The target was a DUF4248 domain-containing protein from Prevotella sp., possibly a single domain of a longer chain.

Target sequence: MKTNRTFKRTELAMLYFPEIQPRSAWQKLREWICNNPQLHRLDQTGRRSFTPAEVSLIFEVLGEPDG

Starting 81-residue minibinder: SREEALRIIEEARREARRAGLSEEDAEELKRALLEMLRGEDEERYYRVHRRLNRRAIRKGRRGFRNFINDNYGVIYRAAQQ

The two are predicted to dock like this:
């Protein structure tokens, strides 16, 4: 389902990697973001969430998570 | 490198087949990735990937999405050269 809401970075990561611990899930999602030139600008220190527009871009580029 | 990107593209086709996607779907993915590598049509890749990823996840197979996302950067960098 498309969403218009902000996601915490670990919250979003757990959608992609629901079977590992949240910190590990974020580390894996961050690797995907950093390795993708369309997304790497989203890897900013000091921010712990993604805006709705950023979430929509992530879903478009990486594919929607399982939920 | 271009050679590494071509190997990744072929393995992506194989991962699509392992996810239960048809031979036609896997070849469509390979073609779209080759077009992106050649700088021809990046938008086609996103449309194809989105459709095929949804189908693979419905079959319970996350390996395809994960392989693509683990390796996308290599293909993109090769396309810039």
């Amino acid at each position: 389902m498309k969403t218009n809401r902000t996601f915490k970075r670990t919250e979003l990561a757990m959608l992609y990697f629901p079977e590992i611990q949240p910190r590990s899930a974020w580390q894996k999602l961050r690797e995907w973001i950093c390795n993708n030139p369309q997304l790497h600008r989203l890897d900013q220190t000091g921010r712990r969430s993604f805006t709705p527009a950023e979430v929509s871009l992530i879903f478009e580029v990486l594919g929607e998570p399982d939920g | 490198s271009r050679e590494e990107a071509l190997r990744i593209i072929e393995e992506a086709r194989r991962e699509a087949r392992r996810a239960g996607l048809s031979e036609e779907d896997a070849e469509e993915l390979k073609r779209a990735l080759l077009e992106m590598l050649r700088g021809e049509d990046e938008e086609r890749y996103y449309r194809v990937h989105r459709r095929l990823n949804r189908r693979a996840i419905r079959k319970g197979r996350r390996g395809f999405r994960n392989f693509i996302n683990d390796n996308y950067g290599v293909i993109y960098r090769a396309a810039q050269q």

The site combined helical target residues, including Tyr16, Trp32 and Leu62, with loops around Pro37 and Glu64. The binder faced it mainly with helices 3 and 4. All structures and binding effects described here came from computational prediction, not laboratory measurement.

Each step altered the best design so far, called the reference, and was compared with it.

## Step 1: Y76W

Y76W gave a likely better binder than the starting design. In helix 4, tryptophan rested against the target's Pro37 as tyrosine had, and its broader ring may have covered the proline more fully. The variant became the reference.

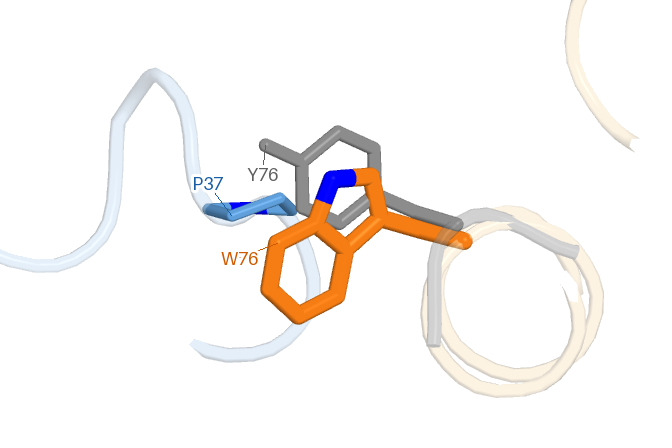
Y76W beside Pro37, with the old side chain gray, the new one orange and target residues blue. These views use one predicted model apiece and draw its polar contacts as dashes; the text follows the consensus of the predictions, so the two can differ.

## Step 2: R54Q

The binder bearing R54Q was predicted to engage the target about as tightly as the reference. In helix 3, a salt bridge to the target's Glu64 became a hydrogen bond. The binder's Arg50 took up a salt bridge with that glutamate, perhaps compensating. Arg54 stayed.

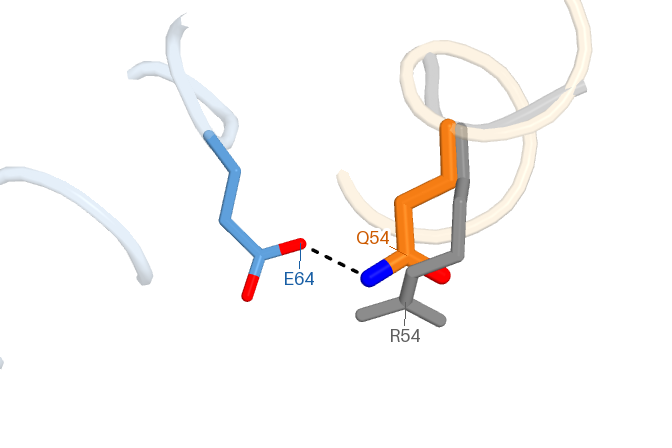
R54Q beside the target's Glu64.

## Step 3: N66F+N69K

With N66F+N69K in place, the binder was predicted to underperform the reference badly. Both helix 4 asparagines had lain against the target's Trp32, and Asn69 had also hydrogen-bonded to the backbone of its Leu62. The variant could not be placed reliably on the target. Added bulk or charge may have been responsible, but neither substitution was isolated, and both were dropped.

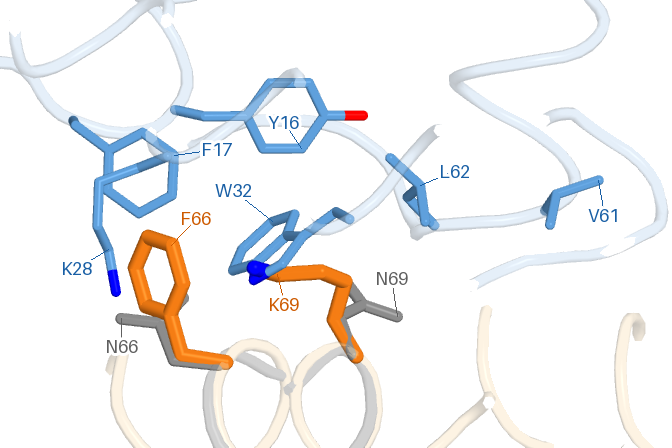
N66F+N69K laid onto the earlier design's pose, near the target's Tyr16, Trp32 and Leu62.

## Step 4: M36L

Between the reference and the M36L variant, the predictions favored neither. This helix 2 position made no lasting target contact as methionine or leucine, which probably explained the indifference. Met36 stayed.

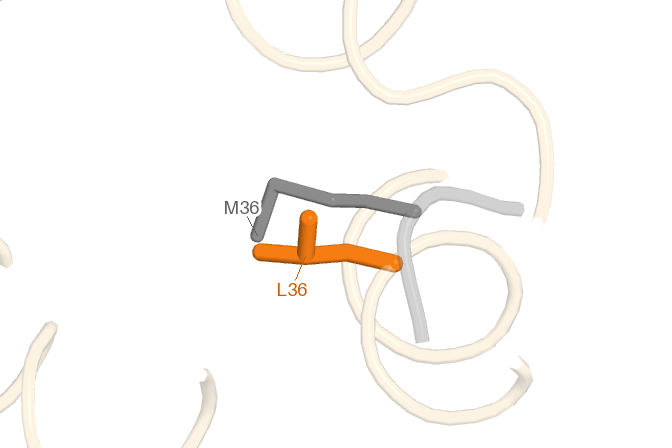
M36L, with no target residue close enough to be drawn.

## Step 5: Y72F

Y72F was predicted to improve on the reference and was carried forward. Both rings lay against the target's Asn36 and Pro37, so the contacts did not explain the gain. Tyrosine's hydroxyl may have been shielded from water without finding a partner.

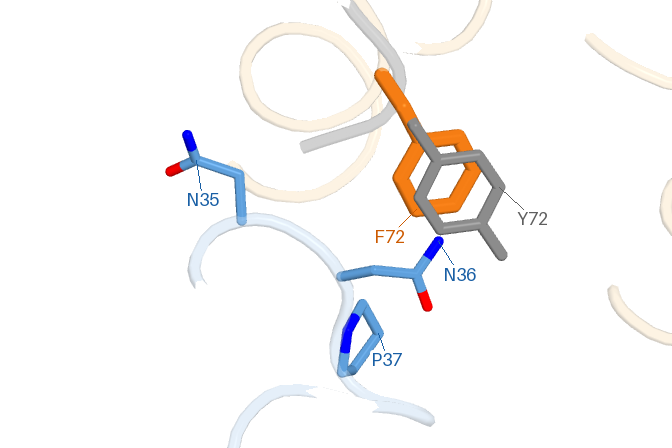
Y72F beside the target's Asn35, Asn36 and Pro37.

## Step 6: R65I+F72Y

The binder bearing R65I+F72Y engaged the target less tightly than the reference in the model. In helix 4, the binder's Arg65 had hydrogen-bonded to the backbones of the target's Tyr16 and Glu64 and formed a salt bridge with Asp66. Isoleucine kept only the packing against Tyr16. However, F72Y undid the previous gain while touching the same residues, so the cost of R65I itself was unclear. Neither was kept.

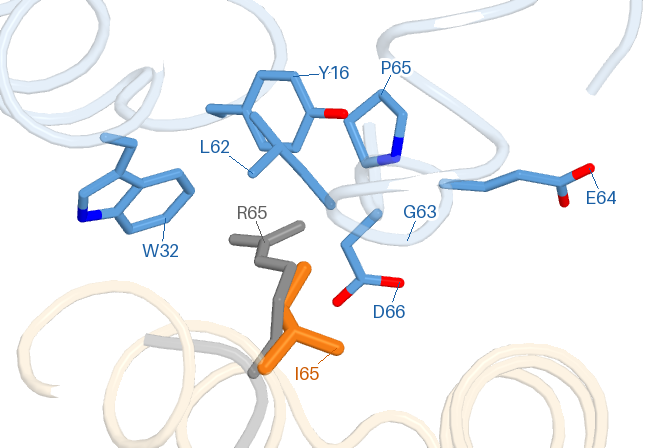
R65I near the target's Tyr16, Glu64 and Asp66.

## Step 7: D70F

With D70F in place, predicted binding fell far below the reference. The binder's Asp70, in helix 4, had hydrogen-bonded to the target's Trp32, whereas phenylalanine merely leaned against it. The indole NH presumably needed an acceptor more than a hydrophobic neighbor. Asp70 stayed.

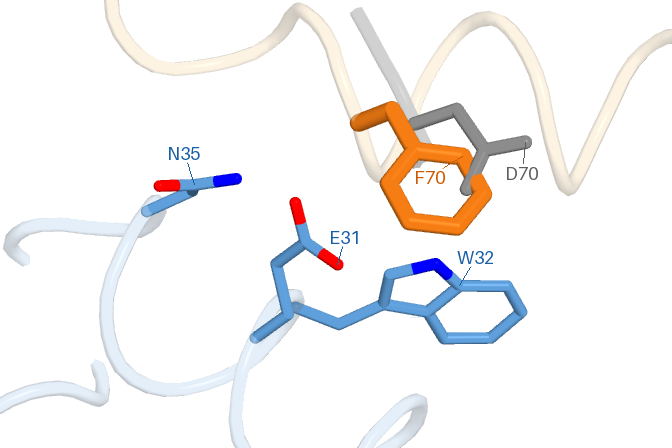
D70F near the target's Glu31, Trp32 and Asn35.

## Step 8: G73S

Of the reference and the G73S variant, the better predicted binder was the reference. Glycine in helix 4 had only grazed the target's Asn35, and serine pressed against it. Even a small side chain may have crowded this spot, and Gly73 stayed.

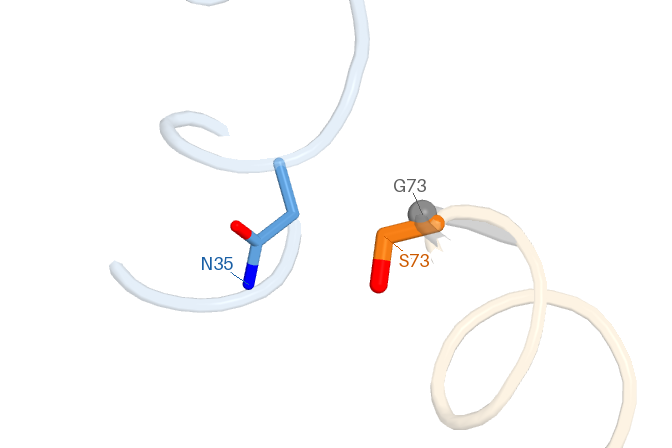
G73S beside the target's Asn35.

## Step 9: F72G

F72G gave a likely poorer binder than the reference. Removing the ring ended this position's contact with the target's Asn36 and Pro37. The binder's Tyr46 picked up Pro37, apparently without making up the loss, and its Arg65 lost the hydrogen bond to the target's Tyr16. Phe72 stayed.

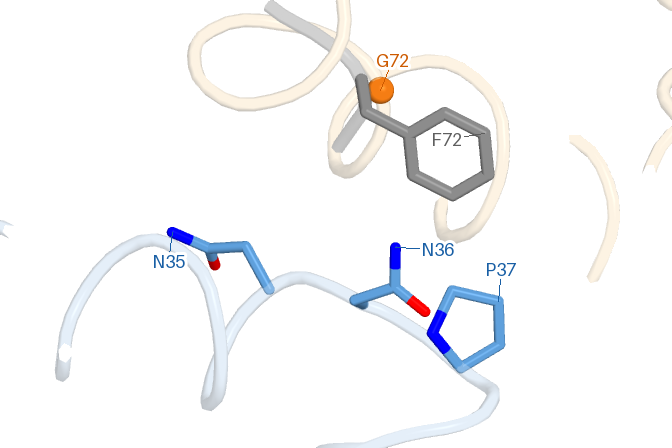
F72G beside the target's Asn35, Asn36 and Pro37.

## Step 10: H49Y+N69H

The binder bearing H49Y+N69H was predicted to engage the target more tightly than the reference, and replaced it. In helix 3, Tyr49 kept histidine's contact with the target's Leu62 and added a hydrogen bond to its backbone. His69 preserved asparagine's bond to that backbone and its contacts with Trp32 and Leu62. Nearby, the binder's Asp70 gained a salt bridge with the target's Lys28. Neither substitution could be credited alone.

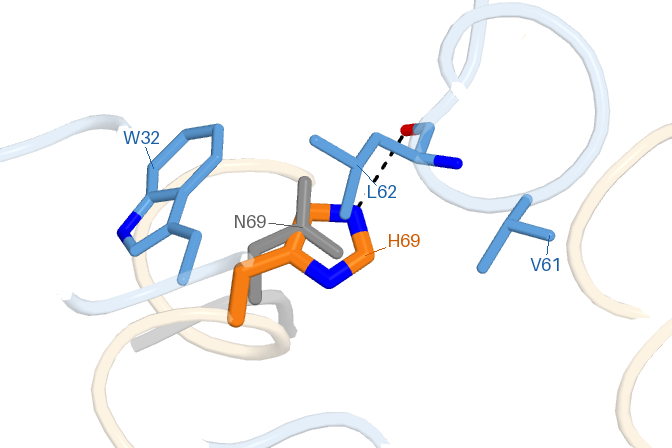
N69H near the target's Trp32, Val61 and Leu62.

## Step 11: F72K

With F72K in place, the modelled binder fell far short of the reference. Phenylalanine had covered the target's Asn36 and Pro37, but with lysine no dependable binding arrangement emerged. A flexible, charged side chain probably suited this uncharged patch poorly. Phe72 stayed.

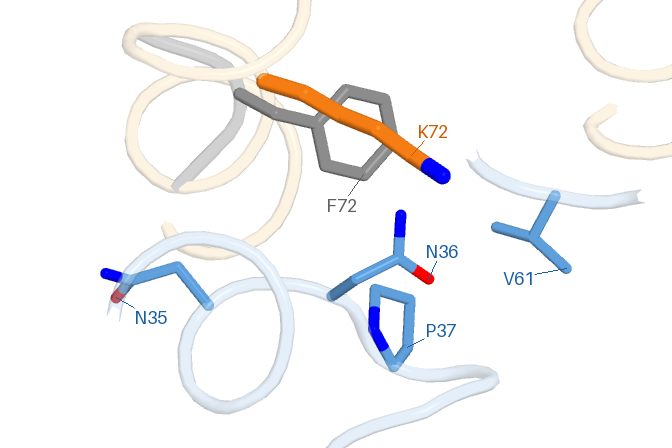
F72K laid onto the earlier design's pose, near the target's Asn36, Pro37 and Val61.

## Step 12: N53Y

Of the reference and the N53Y variant, the better predicted binder was the variant, by a wide margin. Asparagine in helix 3 had scarcely reached the target's Leu62 and Gly63. Tyrosine lay across Gly63 and Glu64 and hydrogen-bonded to the Glu64 backbone. Glycine leaves the main chain exposed, which plausibly suited a flat ring with a polar tip. At the target's Asp66, a salt bridge from the binder's Arg61 replaced contact from its Ile57. The variant became the reference.

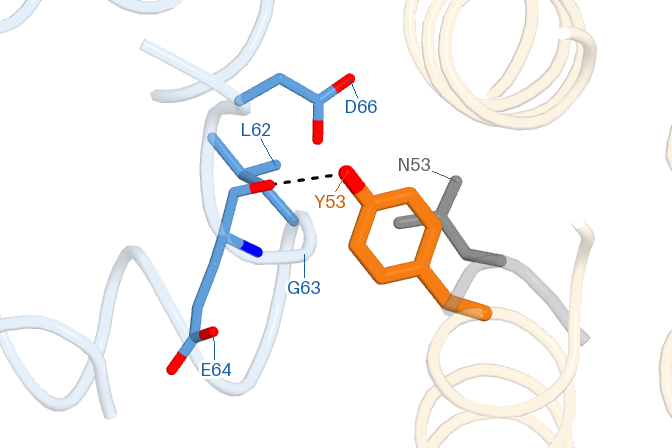
N53Y beside the target's Leu62, Gly63 and Glu64.

## Step 13: E43I+R58N

E43I+R58N gave a likely much poorer binder than the reference. Glu43 in helix 3 had brushed the target's Gln38, and Arg58 in helix 4 its Asp66. In the variant the binder shifted: Ile43 met the target's Leu62, Asn58 had no stable partner, and Arg61 lost its salt bridge. The new hydrophobic side chain may have encouraged a less favorable placement, though it was not tested alone. Both were dropped.

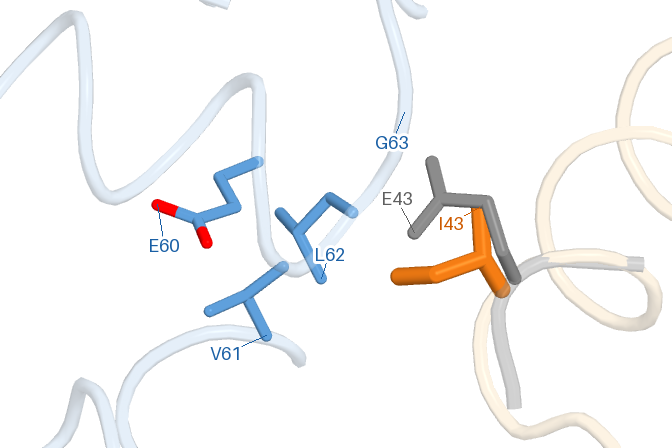
E43I near the target's Val61 and Leu62, with the old binder laid onto the new pose.

## Step 14: D70Q

The binder bearing D70Q was predicted to engage the target far less tightly than the reference. Aspartate had bonded to both Lys28 and Trp32 of the target, and with glutamine the model found no convincing placement. Taken with D70F, this suggested a need for a short, negatively charged acceptor, since polarity alone did not suffice. Asp70 stayed.

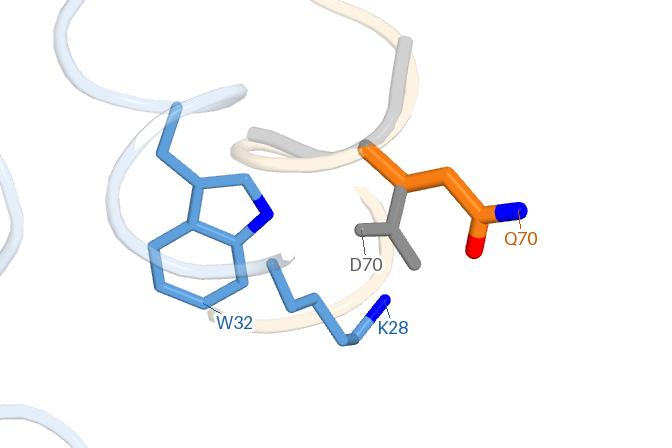
D70Q laid onto the earlier design's pose, near the target's Lys28 and Trp32.

## Step 15: H69I

With H69I in place, the binder was predicted to trail the reference by a long way, and its position on the target became uncertain. Histidine had sat against the target's Trp32 and Leu62 while bonding to the Leu62 backbone. Isoleucine's branched, nonpolar side chain could not supply that bond, a plausible cause. His69 stayed.

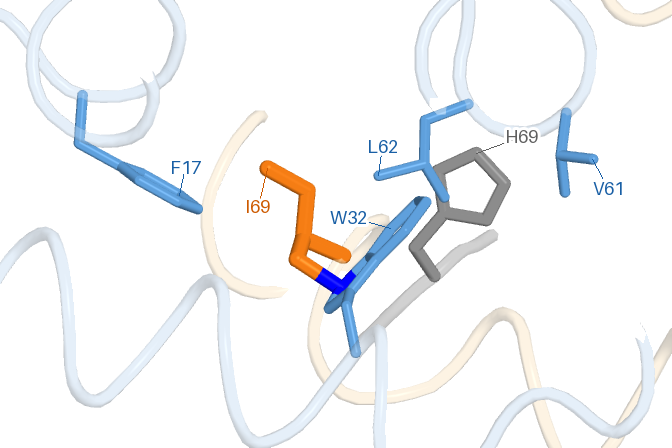
H69I near the target's Phe17, Trp32 and Leu62.

## Step 16: Y49F+H69N

Neither the reference nor the Y49F+H69N variant was the clearly better predicted binder. Phe49 lost the hydrogen bond to the target's Leu62 but touched both Leu62 and Gly63, while Asn69 reproduced histidine's contacts. This hinted that the ring at 49 mattered more than its hydroxyl, although the substitutions could have offset each other. The reference stood.

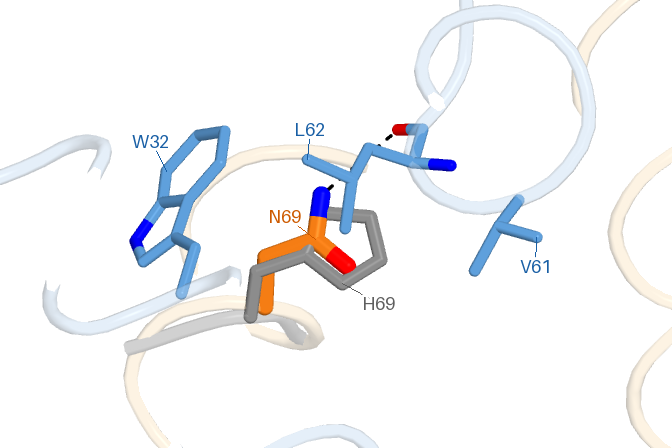
H69N near the target's Trp32, Val61 and Leu62.

## Step 17: R50M

R50M was likely on par with the reference in predicted binding. Arginine in helix 3 had by now only skimmed the target's Glu60. Methionine settled against Glu60 and Gly63, and the binder's Arg54 and Arg62 formed salt bridges with the target's Glu64 and Glu19. These additions brought no evident benefit, and Arg50 stayed.

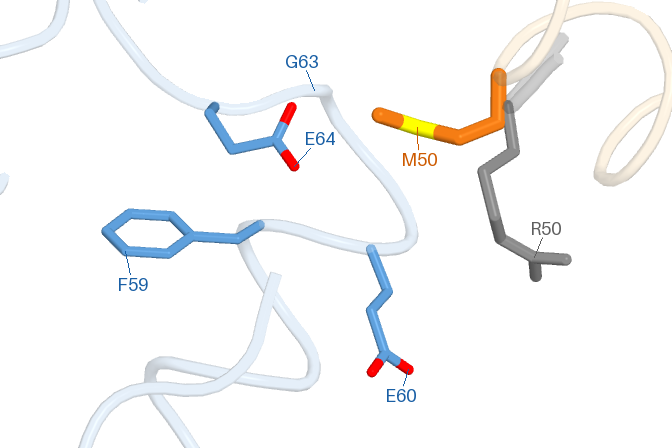
R50M near the target's Glu60, Gly63 and Glu64.

## Step 18: R58V

The binder bearing R58V was expected to engage the target about as tightly as the reference. Valine gave up arginine's marginal contact with the target's Asp66. That contact therefore seemed dispensable, pointing toward E43I in step 13 without clearing asparagine at 58. Arg58 stayed.

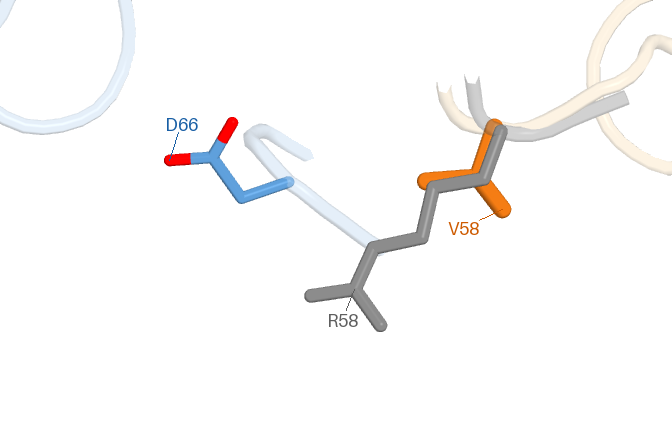
R58V near the target's Asp66.

## The resulting design

The best design came from step 12 and carried H49Y+N53Y+N69H+Y72F+Y76W. It was predicted to bind far better than the start, with a confidently modelled interface.

Final sequence: SREEALRIIEEARREARRAGLSEEDAEELKRALLEMLRGEDEERYYRVYRRLYRRAIRKGRRGFRNFIHDNFGVIWRAAQQ

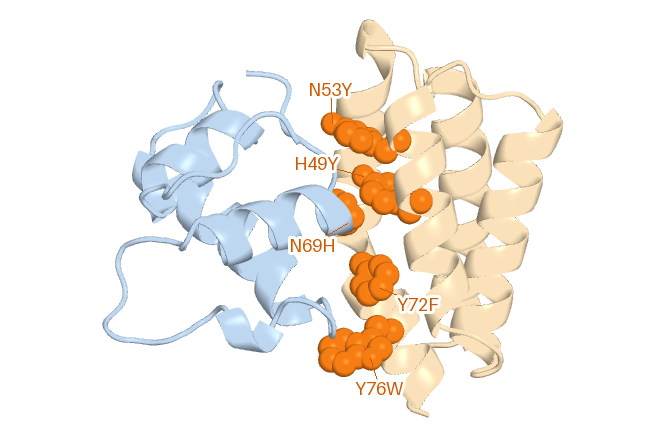
The final complex, with the target pale blue, the binder pale orange and side chains that differ from the start as orange spheres.

## What the target wanted

Around the target's Trp32, the predictions favored precise polar chemistry: aspartate at binder position 70, also reaching Lys28, and histidine or asparagine at 69, bonding to the Leu62 backbone. The binder's Arg65 and Asn66 lay against the same tryptophan, though neither was varied alone.

On either side, they favored aromatic rings. Phe72 and Trp76 covered the target's Asn35–Pro37 stretch, while Tyr49 and Tyr53 lined Leu62–Glu64, with Tyr53 giving the largest predicted gain. Binder positions 36, 50, 54 and 58 tolerated the single substitutions tried.

The predictions argued against isoleucine at 69, phenylalanine or glutamine at 70, lysine or glycine at 72, serine in place of Gly73, and the pairs N66F+N69K and E43I+R58N. Added hydrophobic contact was favored only where the key hydrogen bonds survived.